Side-chain chemistry of an antibody Fv against an actinomycete carrier domain-containing protein

The site on this carrier domain-containing protein from Actinomycetes posed a mixed chemical problem. Hydrophobic helical residues lay beside loops rich in charged and small polar groups, so a binder had to cover nonpolar surface without leaving buried polar groups unpaired. All structures were predicted, and every change in binding came from a computational model's assessment of them, not from measurement.

Target sequence: MTACSAQDIQNSCGISNMPNLTEFTELRARIADIWRDLFAEPDMRIEDSDNFFALGASSLLAMRMATAVAEQCGVPLTVLTVAENPTLAGLAEQVRELAAAEGAREVGEL

Starting antibody Fv: VH: QVQLQESGPGLVKPSETLSLTCTVSGFSAIDNGVHWVRQAPGKGLEWLGVILLGDNRYYNTPFTSRLTISVDTSKNQFSLKLSSVTAADTAVYYCARVNVRPFSHWGQGTLVTVSS VL: EIVLTQSPDFQSVTPKEKVTITCRASQSDSNRLHWYQQKPDQSPKLLIKHDSTLVSGIPSRFSGSGSGTDFTLTINSLEAEDAATYYCQQLDGTLITFGQGTKLEIK

The two are predicted to dock like this:
Amino acid sequence: MTACSAQDIQNSCGISNMPNLTEFTELRARIADIWRDLFAEPDMRIEDSDNFFALGASSLLAMRMATAVAEQCGVPLTVLTVAENPTLAGLAEQVRELAAAEGAREVGEL
Amino acid sequence: QVQLQESGPGLVKPSETLSLTCTVSGFSAIDNGVHWVRQAPGKGLEWLGVILLGDNRYYNTPFTSRLTISVDTSKNQFSLKLSSVTAADTAVYYCARVNVRPFSHWGQGTLVTVSS
Amino acid sequence: EIVLTQSPDFQSVTPKEKVTITCRASQSDSNRLHWYQQKPDQSPKLLIKHDSTLVSGIPSRFSGSGSGTDFTLTINSLEAEDAATYYCQQLDGTLITFGQGTKLEIK
């Protein structure tokens, strides 16, 4: 039951056939937290359509964001992927897709 | 020590193209963008558009057919061109740095008068 | 598209009075509304960010409040130097919207 940490997501554990929705929601929240940290705005509300660069990110900040997301989400994210998917929702979906590909690769290697 | 300075001709004839330059210092045009905002005499602030990192440009809907915003990174300059101008385009034009706190760094503005 | 509507358009006020300016957003917004002061022949100056956070260097007589669709800028004990036009502003994705402005004059 480690895939469903019952104490934190008990309202969603009853939907075993929808891991993608739960995963997207968690990834979106994690990316938003990374953005708040990078902008030093811990209370900023971030919407799905918000654009990382429209919020004032430099290319250095974009590289730091790509690094933080890649490390925390365990995916091979590059700054190019960030540039091509600059919205919160778009990036979260791209990370979800990359995470799914890594999981399939690991299973195949067993 | 972020500074932005607008410049360009103060007078433009109707039907011609208004061209302005925003020269920036304290940050690199390679690494950040600007918004353009105008204000007609006695009127409120009107957002025109923005250029973001990667040459991504977004324009306010009324201006999509007439407005071009660009950057020359070698000169640390941004440019605005507004085609087919009329007297309604007479305004003070500002550029402002893209920031998480929008519009905390403004240029001083430049008046452009559209008159024959 | 979000529309910001300010009230009033104009107000003539006496020094030391409390002044309240409102901004109504057509869609709910939280921690995303900003207030600017513009004096004649000057560029706008940021006063309040994220609904209620006072910008460093701005006098404490200014305060912001509100959430959702209704926001208020308050000036306690108005000073003569506060005669200016005030704007609310927000960012929606990449789009910027300003309120139409509220002009304050001192009697």

Numbering is sequential along each chain. Binder residues are marked heavy or light, and all others belong to the target. The starting design served as the first running best.

Trial 1 combined heavy Asp31His with heavy Leu52Asn, and predicted affinity fell sharply. The CDR-H1 aspartate had touched Ser58 and hydrogen-bonded to Ser59, while the CDR-H2 leucine had covered Phe53 and Ala54. The variant could not be placed reliably, but disturbing either the polar or the hydrophobic pairing could explain the loss.

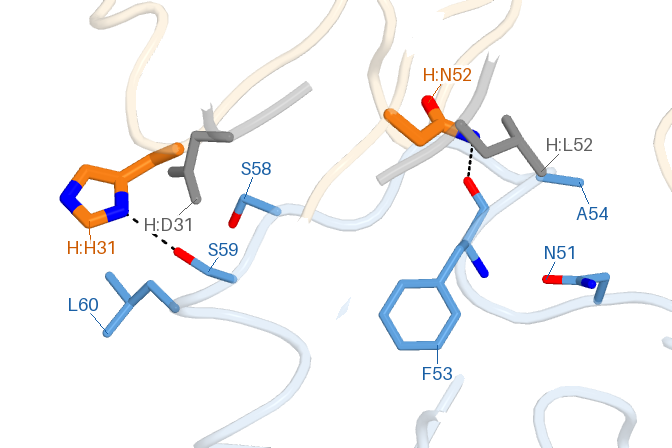
Heavy Asp31His and Leu52Asn near Phe53, Ala54, Ser58 and Ser59, with old side chains gray, new ones orange and target residues blue. The close-ups each come from a single predicted structure, whose polar contacts are dashed; some don't hold up in repeat predictions, and the text doesn't count them.

Light Gly93His lowered predicted affinity in trial 2. This CDR-L3 glycine had only grazed Ser49, Asp50 and Ala54. A ring may have crowded that close approach, although no dependable structure showed it.

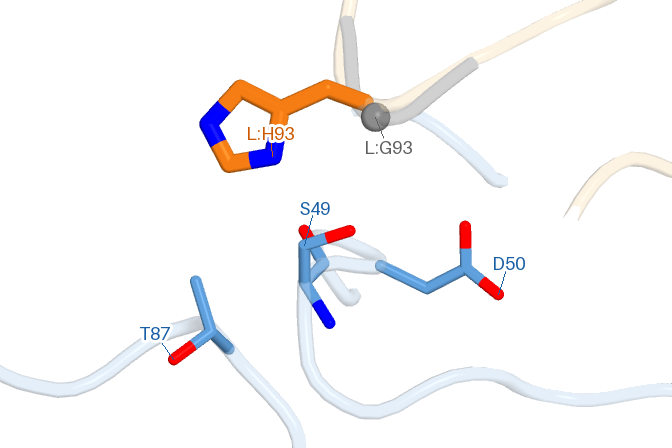
Light Gly93His with target Ser49, Asp50 and Thr87.

With heavy Leu53His and light Ser30Gly in trial 3, predicted affinity fell. The leucine had rested against Phe53 and Ser59, and the serine against Arg45. The new arrangement was uncertain, but histidine offered a more polar partner for the phenyl ring, and glycine removed a contacting side chain.

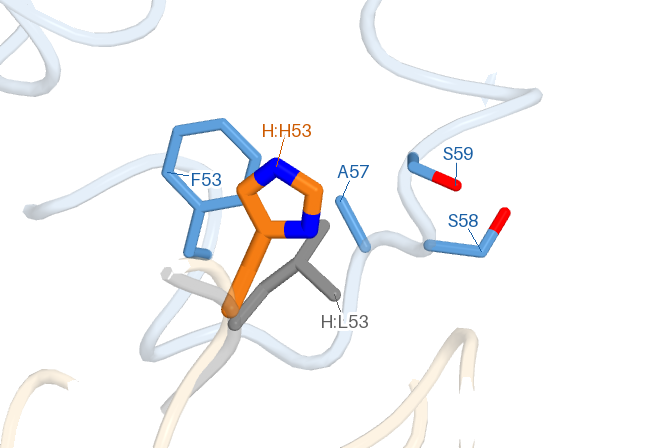
Heavy Leu53His with target Phe53, Ser58 and Ser59.

Trial 4 introduced heavy Ile30Lys and heavy Arg101Tyr, and predicted affinity rose. Neither original residue had made steady contact. The lysine merely brushed Ser59, whereas the CDR-H3 tyrosine lay against Glu41 and hydrogen-bonded to it. Elsewhere, Arg45 gained a salt bridge to light Asp51 and hydrogen bonds with light Asn31 and light Arg32. These gains apparently outweighed lost contacts with Asp43 and Met44, though neither edit could be credited alone. Both entered the running best.

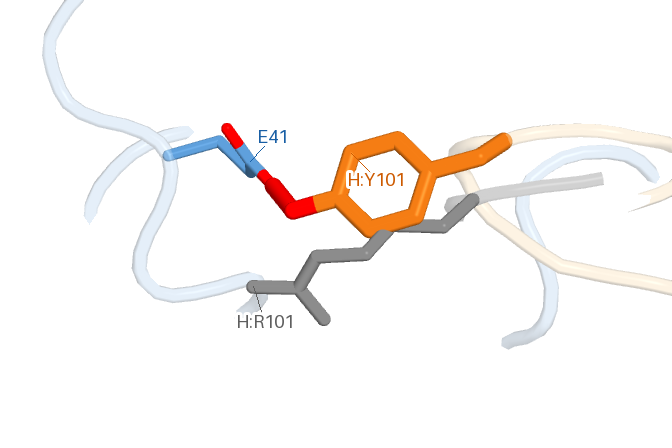
Heavy Arg101Tyr with target Glu41.

In trial 5, light Asp51Gly reduced predicted affinity. Glycine abolished the CDR-L2 salt bridge to Arg45, and the backbone hydrogen bond from light Asn31 to that arginine also disappeared. This single edit suggested that the carboxylate helped hold the target loop against the light chain.

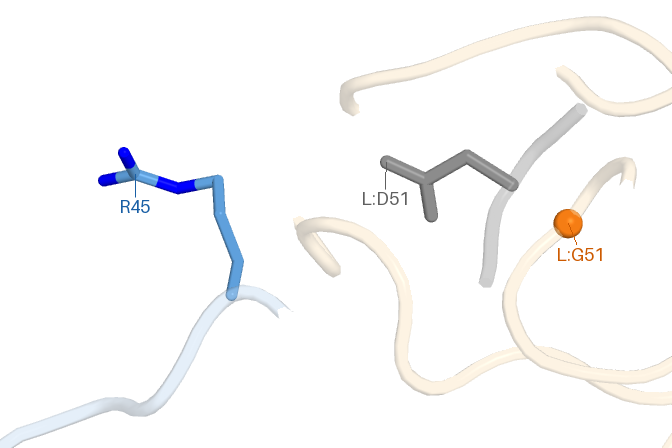
Light Asp51Gly with target Arg45.

Heavy Leu53Trp and light Asn31Val together raised predicted affinity in trial 6. The tryptophan gave up the leucine's contact with Ser58, kept Phe53 and Ser59, and reached the helical residues Val79 and Ala83. The valine retained the backbone hydrogen bond to Arg45, which needed no polar side chain. Heavy Asp31 gained a backbone bond to Ser59, while heavy Val100 lost one to Leu55. Broader hydrophobic coverage by the indole was a plausible cause, but was not tested alone. Both edits were carried forward.

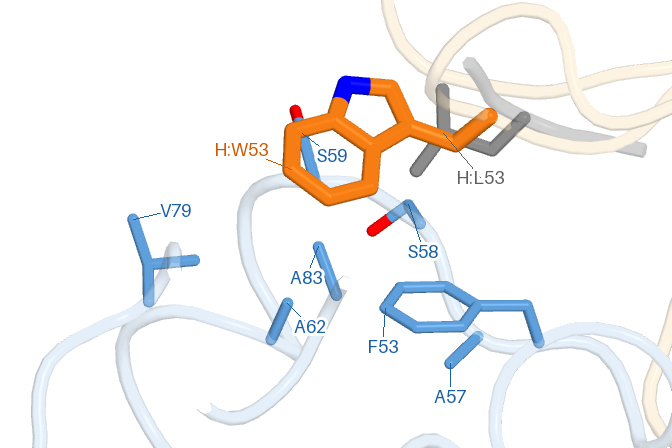
Heavy Leu53Trp with target Phe53, Ser59, Val79 and Ala83.

Trial 7, heavy Asp31Arg, brought a steep fall in predicted affinity. Arginine kept the backbone bond to Ser59 and touched Leu60, but lost the aspartate's side-chain hydrogen bond to the serine. Heavy Trp53 also left Val79. A short hydrogen-bond acceptor seemed to suit this spot better than a long cation.

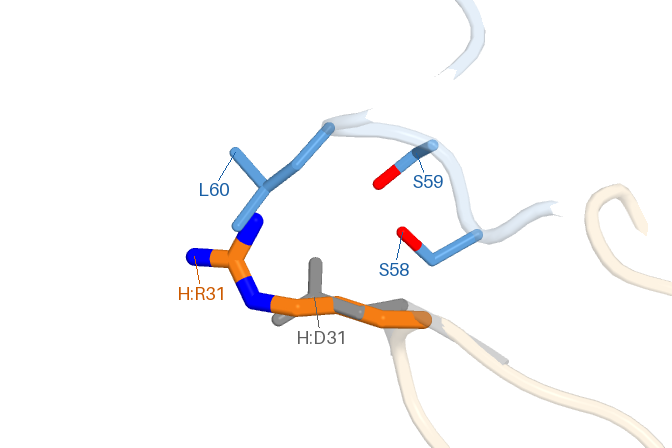
Heavy Asp31Arg with target Ser58, Ser59 and Leu60.

After heavy Leu52Val and light Arg32Asn in trial 8, predicted affinity fell markedly. The shorter valine reached Phe53 but no longer Ala54. In CDR-L1, asparagine preserved the contacts with Arg45 but could not replace the salt bridge to Asp50. Either loss may have outweighed the hydrogen bonds gained elsewhere.

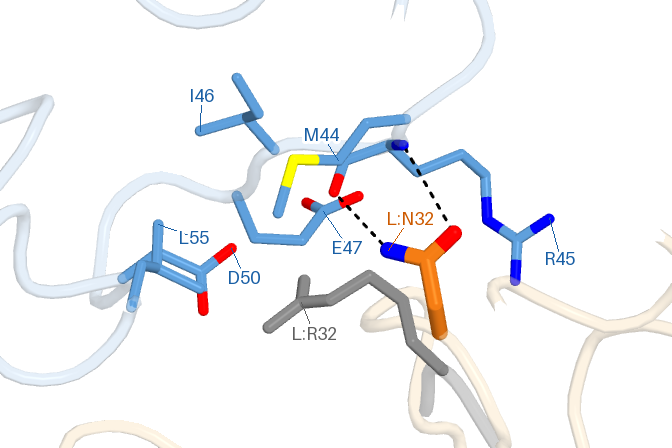
Light Arg32Asn with target Arg45, Glu47 and Asp50.

Trial 9 paired heavy Leu52Ile with light Val31Asp, and predicted affinity fell far below that of the running best. No trustworthy binding geometry emerged. Isoleucine's earlier branching may have fitted Phe53 and Ala54 poorly, or the new carboxylate, at the position bonded to Arg45, may have been unwelcome beside a largely acidic loop.

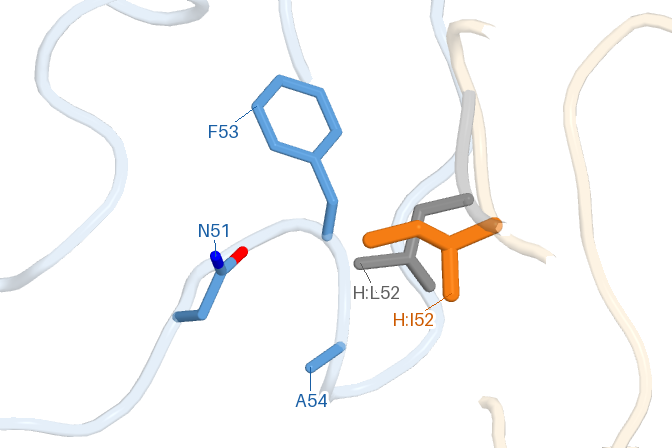
Heavy Leu52Ile with target Asn51, Phe53 and Ala54.

Light Leu91Tyr and light Gly93Glu, in trial 10, greatly lowered predicted affinity. The leucine had sat against Ala54 and Leu55, which tyrosine only skimmed. Glutamate gained contact with Ser49 but probably brought negative charge close to Asp50, and neighbouring light Thr94 lost contact with Asn51.

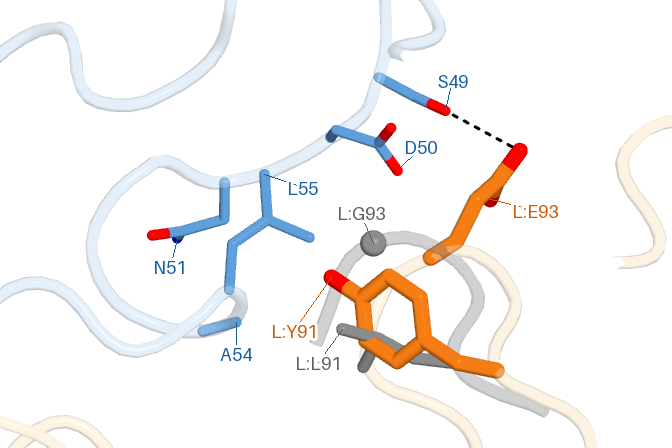
Light Leu91Tyr and Gly93Glu with target Ser49, Asp50, Ala54 and Leu55.

Trial 11 made the single edit heavy Val100Phe, and predicted affinity fell. Valine had touched Phe39 and Gly56. The ring kept Phe39 but traded Gly56 for Glu41 and Met44, suggesting that a compact fit beside the glycine was worth more than wider reach.

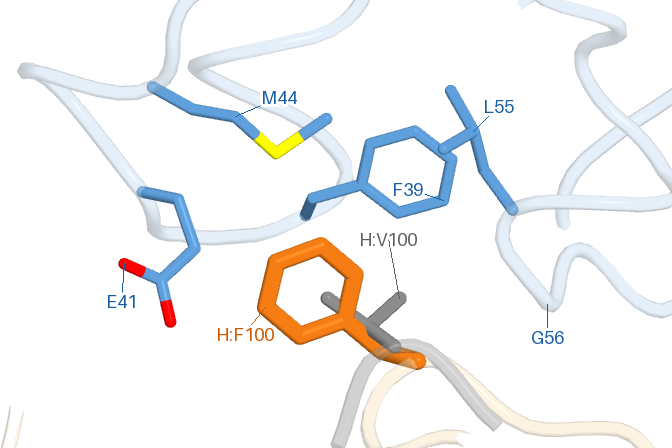
Heavy Val100Phe with target Phe39, Glu41, Met44 and Gly56.

In trial 12, light Val31Trp with light Arg32Val sent predicted affinity sharply down. Both original residues had hydrogen-bonded to Arg45, and the arginine had paired with Asp50. The variant's placement was unresolved, but valine could not supply that charge, and tryptophan may have been too bulky.

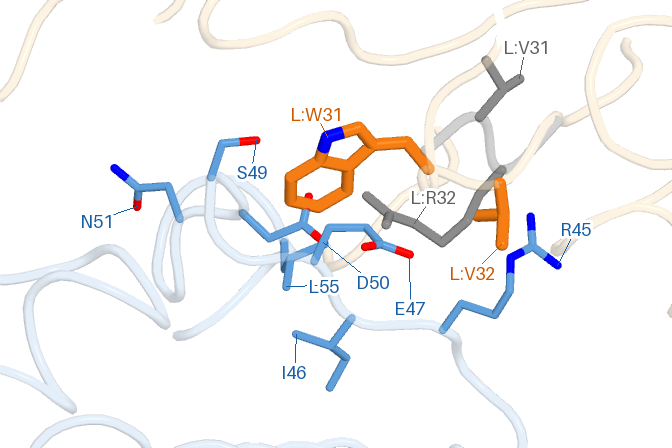
Light Val31Trp and Arg32Val, overlaid on the earlier design's pose, with target Arg45, Glu47 and Asp50.

Trial 13 joined heavy Val100Met to light Thr94Ile, and predicted affinity dropped. Methionine kept Phe39 and added Glu41, Met44 and Leu55, including a backbone bond to the last, but like phenylalanine it left Gly56. Isoleucine retained the threonine's contact with Asn51 and lost Ala54. Heavy Trp53 also left Ala83, so the added contacts may have cost fit elsewhere.

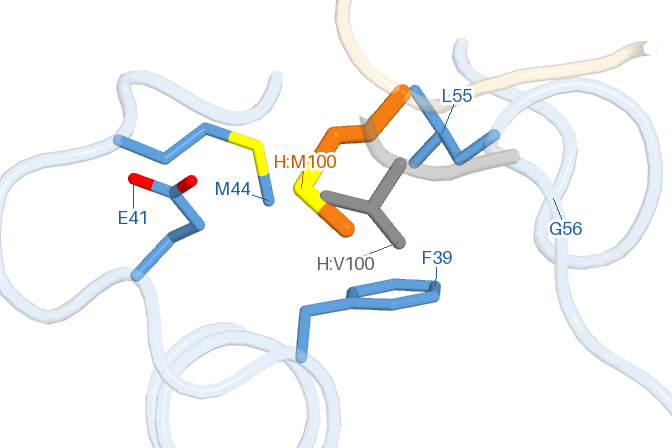
Heavy Val100Met with target Phe39, Met44, Leu55 and Gly56.

Heavy Val100Tyr and light Arg32Tyr caused a large fall in predicted affinity in trial 14. The heavy-chain tyrosine hydrogen-bonded to Glu41 and the Leu55 backbone but gave up Gly56. The light-chain tyrosine still held Arg45, without the salt bridge to Asp50. The new hydrogen bonds apparently did not compensate.

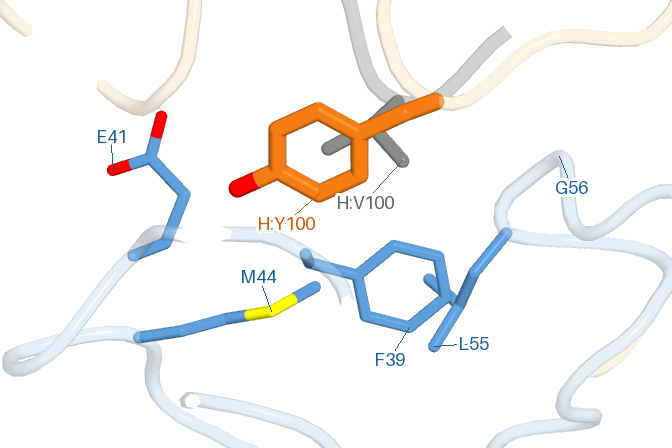
Heavy Val100Tyr with target Phe39, Glu41, Leu55 and Gly56.

When trial 15 introduced heavy Leu52Lys and heavy Val98Gln, predicted affinity fell steeply. Nonpolar side chains that had covered Phe53, Ala54 and Gly56 became charged or polar. Burying such groups would be costly, though the modelled complex was too uncertain to confirm this explanation.

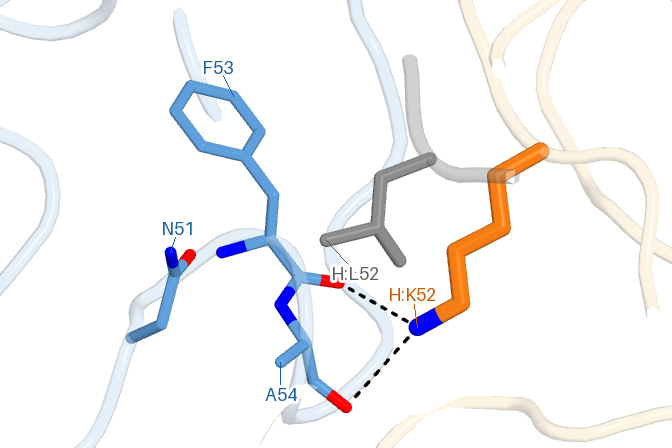
Heavy Leu52Lys with target Asn51, Phe53 and Ala54.

Trial 16 tested light Ser30Asn with light Leu91Trp, and predicted affinity fell substantially. The local contacts did not explain this: asparagine kept Glu47 and added a hydrogen bond to Ser49, while tryptophan still met Ala54 and Leu55. Losses elsewhere at Asn51, Gly56 and Ala83 suggested that the interface had shifted.

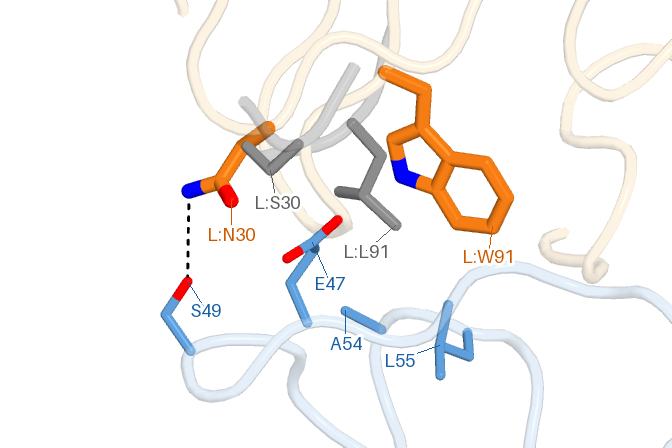
Light Ser30Asn and Leu91Trp with target Glu47, Ser49, Ala54 and Leu55.

Combining light Arg32Tyr and light Thr94Ile in trial 17 sharply reduced predicted affinity. Isoleucine preserved the contacts with Asn51 and Ala54, and tyrosine those with Arg45, but the Asp50 salt bridge was gone. Every replacement of light Arg32 had accompanied a large fall, which implicated its charge, although each came with a second edit.

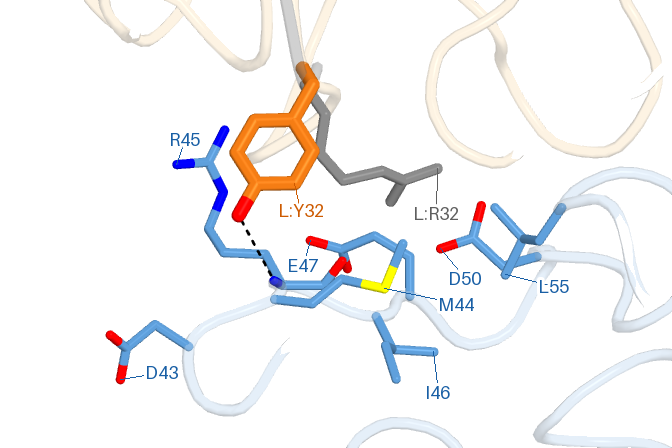
Light Arg32Tyr with target Arg45, Glu47 and Asp50.

With light Asp92His in trial 18, predicted affinity rose. The CDR-L3 aspartate had only glanced off Ser49, and histidine made no persistent contact, so direct interactions did not account for the gain. Removing a negative charge near the acidic target loop may have helped, and light Arg32 gained contact with Met44. The edit was kept.

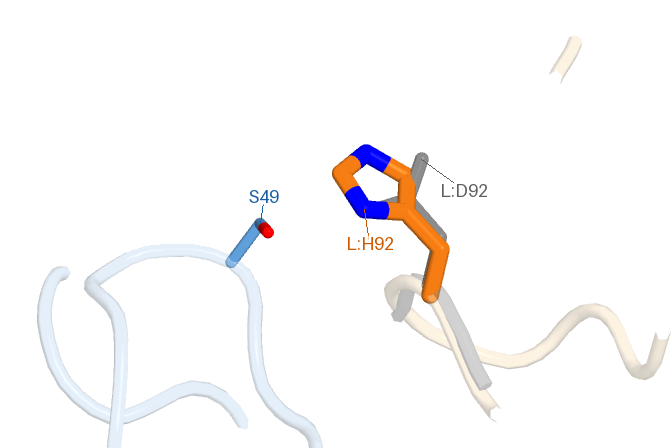
Light Asp92His with target Ser49.

This variant was the overall best, with predicted affinity far above that of the start and a confidently modelled interface. It carried heavy Ile30Lys, heavy Leu53Trp, heavy Arg101Tyr, light Asn31Val and light Asp92His.

Final design: VH: QVQLQESGPGLVKPSETLSLTCTVSGFSAKDNGVHWVRQAPGKGLEWLGVILWGDNRYYNTPFTSRLTISVDTSKNQFSLKLSSVTAADTAVYYCARVNVYPFSHWGQGTLVTVSS VL: EIVLTQSPDFQSVTPKEKVTITCRASQSDSVRLHWYQQKPDQSPKLLIKHDSTLVSGIPSRFSGSGSGTDFTLTINSLEAEDAATYYCQQLHGTLITFGQGTKLEIK

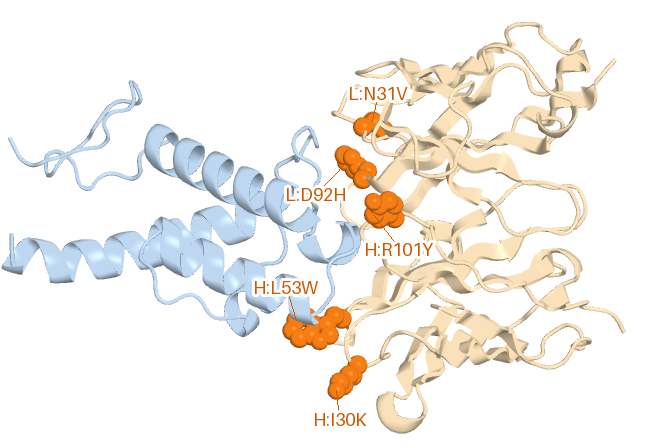
The whole final complex, with the target pale blue, the binder pale orange and side chains that differ from the start as orange spheres.

Taken together, the predictions favored closely fitted hydrophobic side chains over the target's helices. These were leucine at heavy 52 against Phe53 and Ala54, a large aromatic at heavy 53 extending to Val79 and Ala83, compact valines at heavy 98 and heavy 100 beside Gly56, and leucine at light 91 against Ala54 and Leu55. Along the loops they favored matched polar partners: aspartate at heavy 31 for Ser59, arginine at light 32 for Asp50, and aspartate at light 51 for Arg45. Light Lys49 also paired with Glu41 but was never varied.

The predictions argued against removing the tested polar partners, enlarging heavy 100, light 91 or light 93, putting polar groups at heavy 52, and leaving an unpaired acid near the acidic loop. Single edits supported the preferences at heavy 31, heavy 100, light 51, light 92 and light 93, while the rest were inferred from paired edits and remained less certain.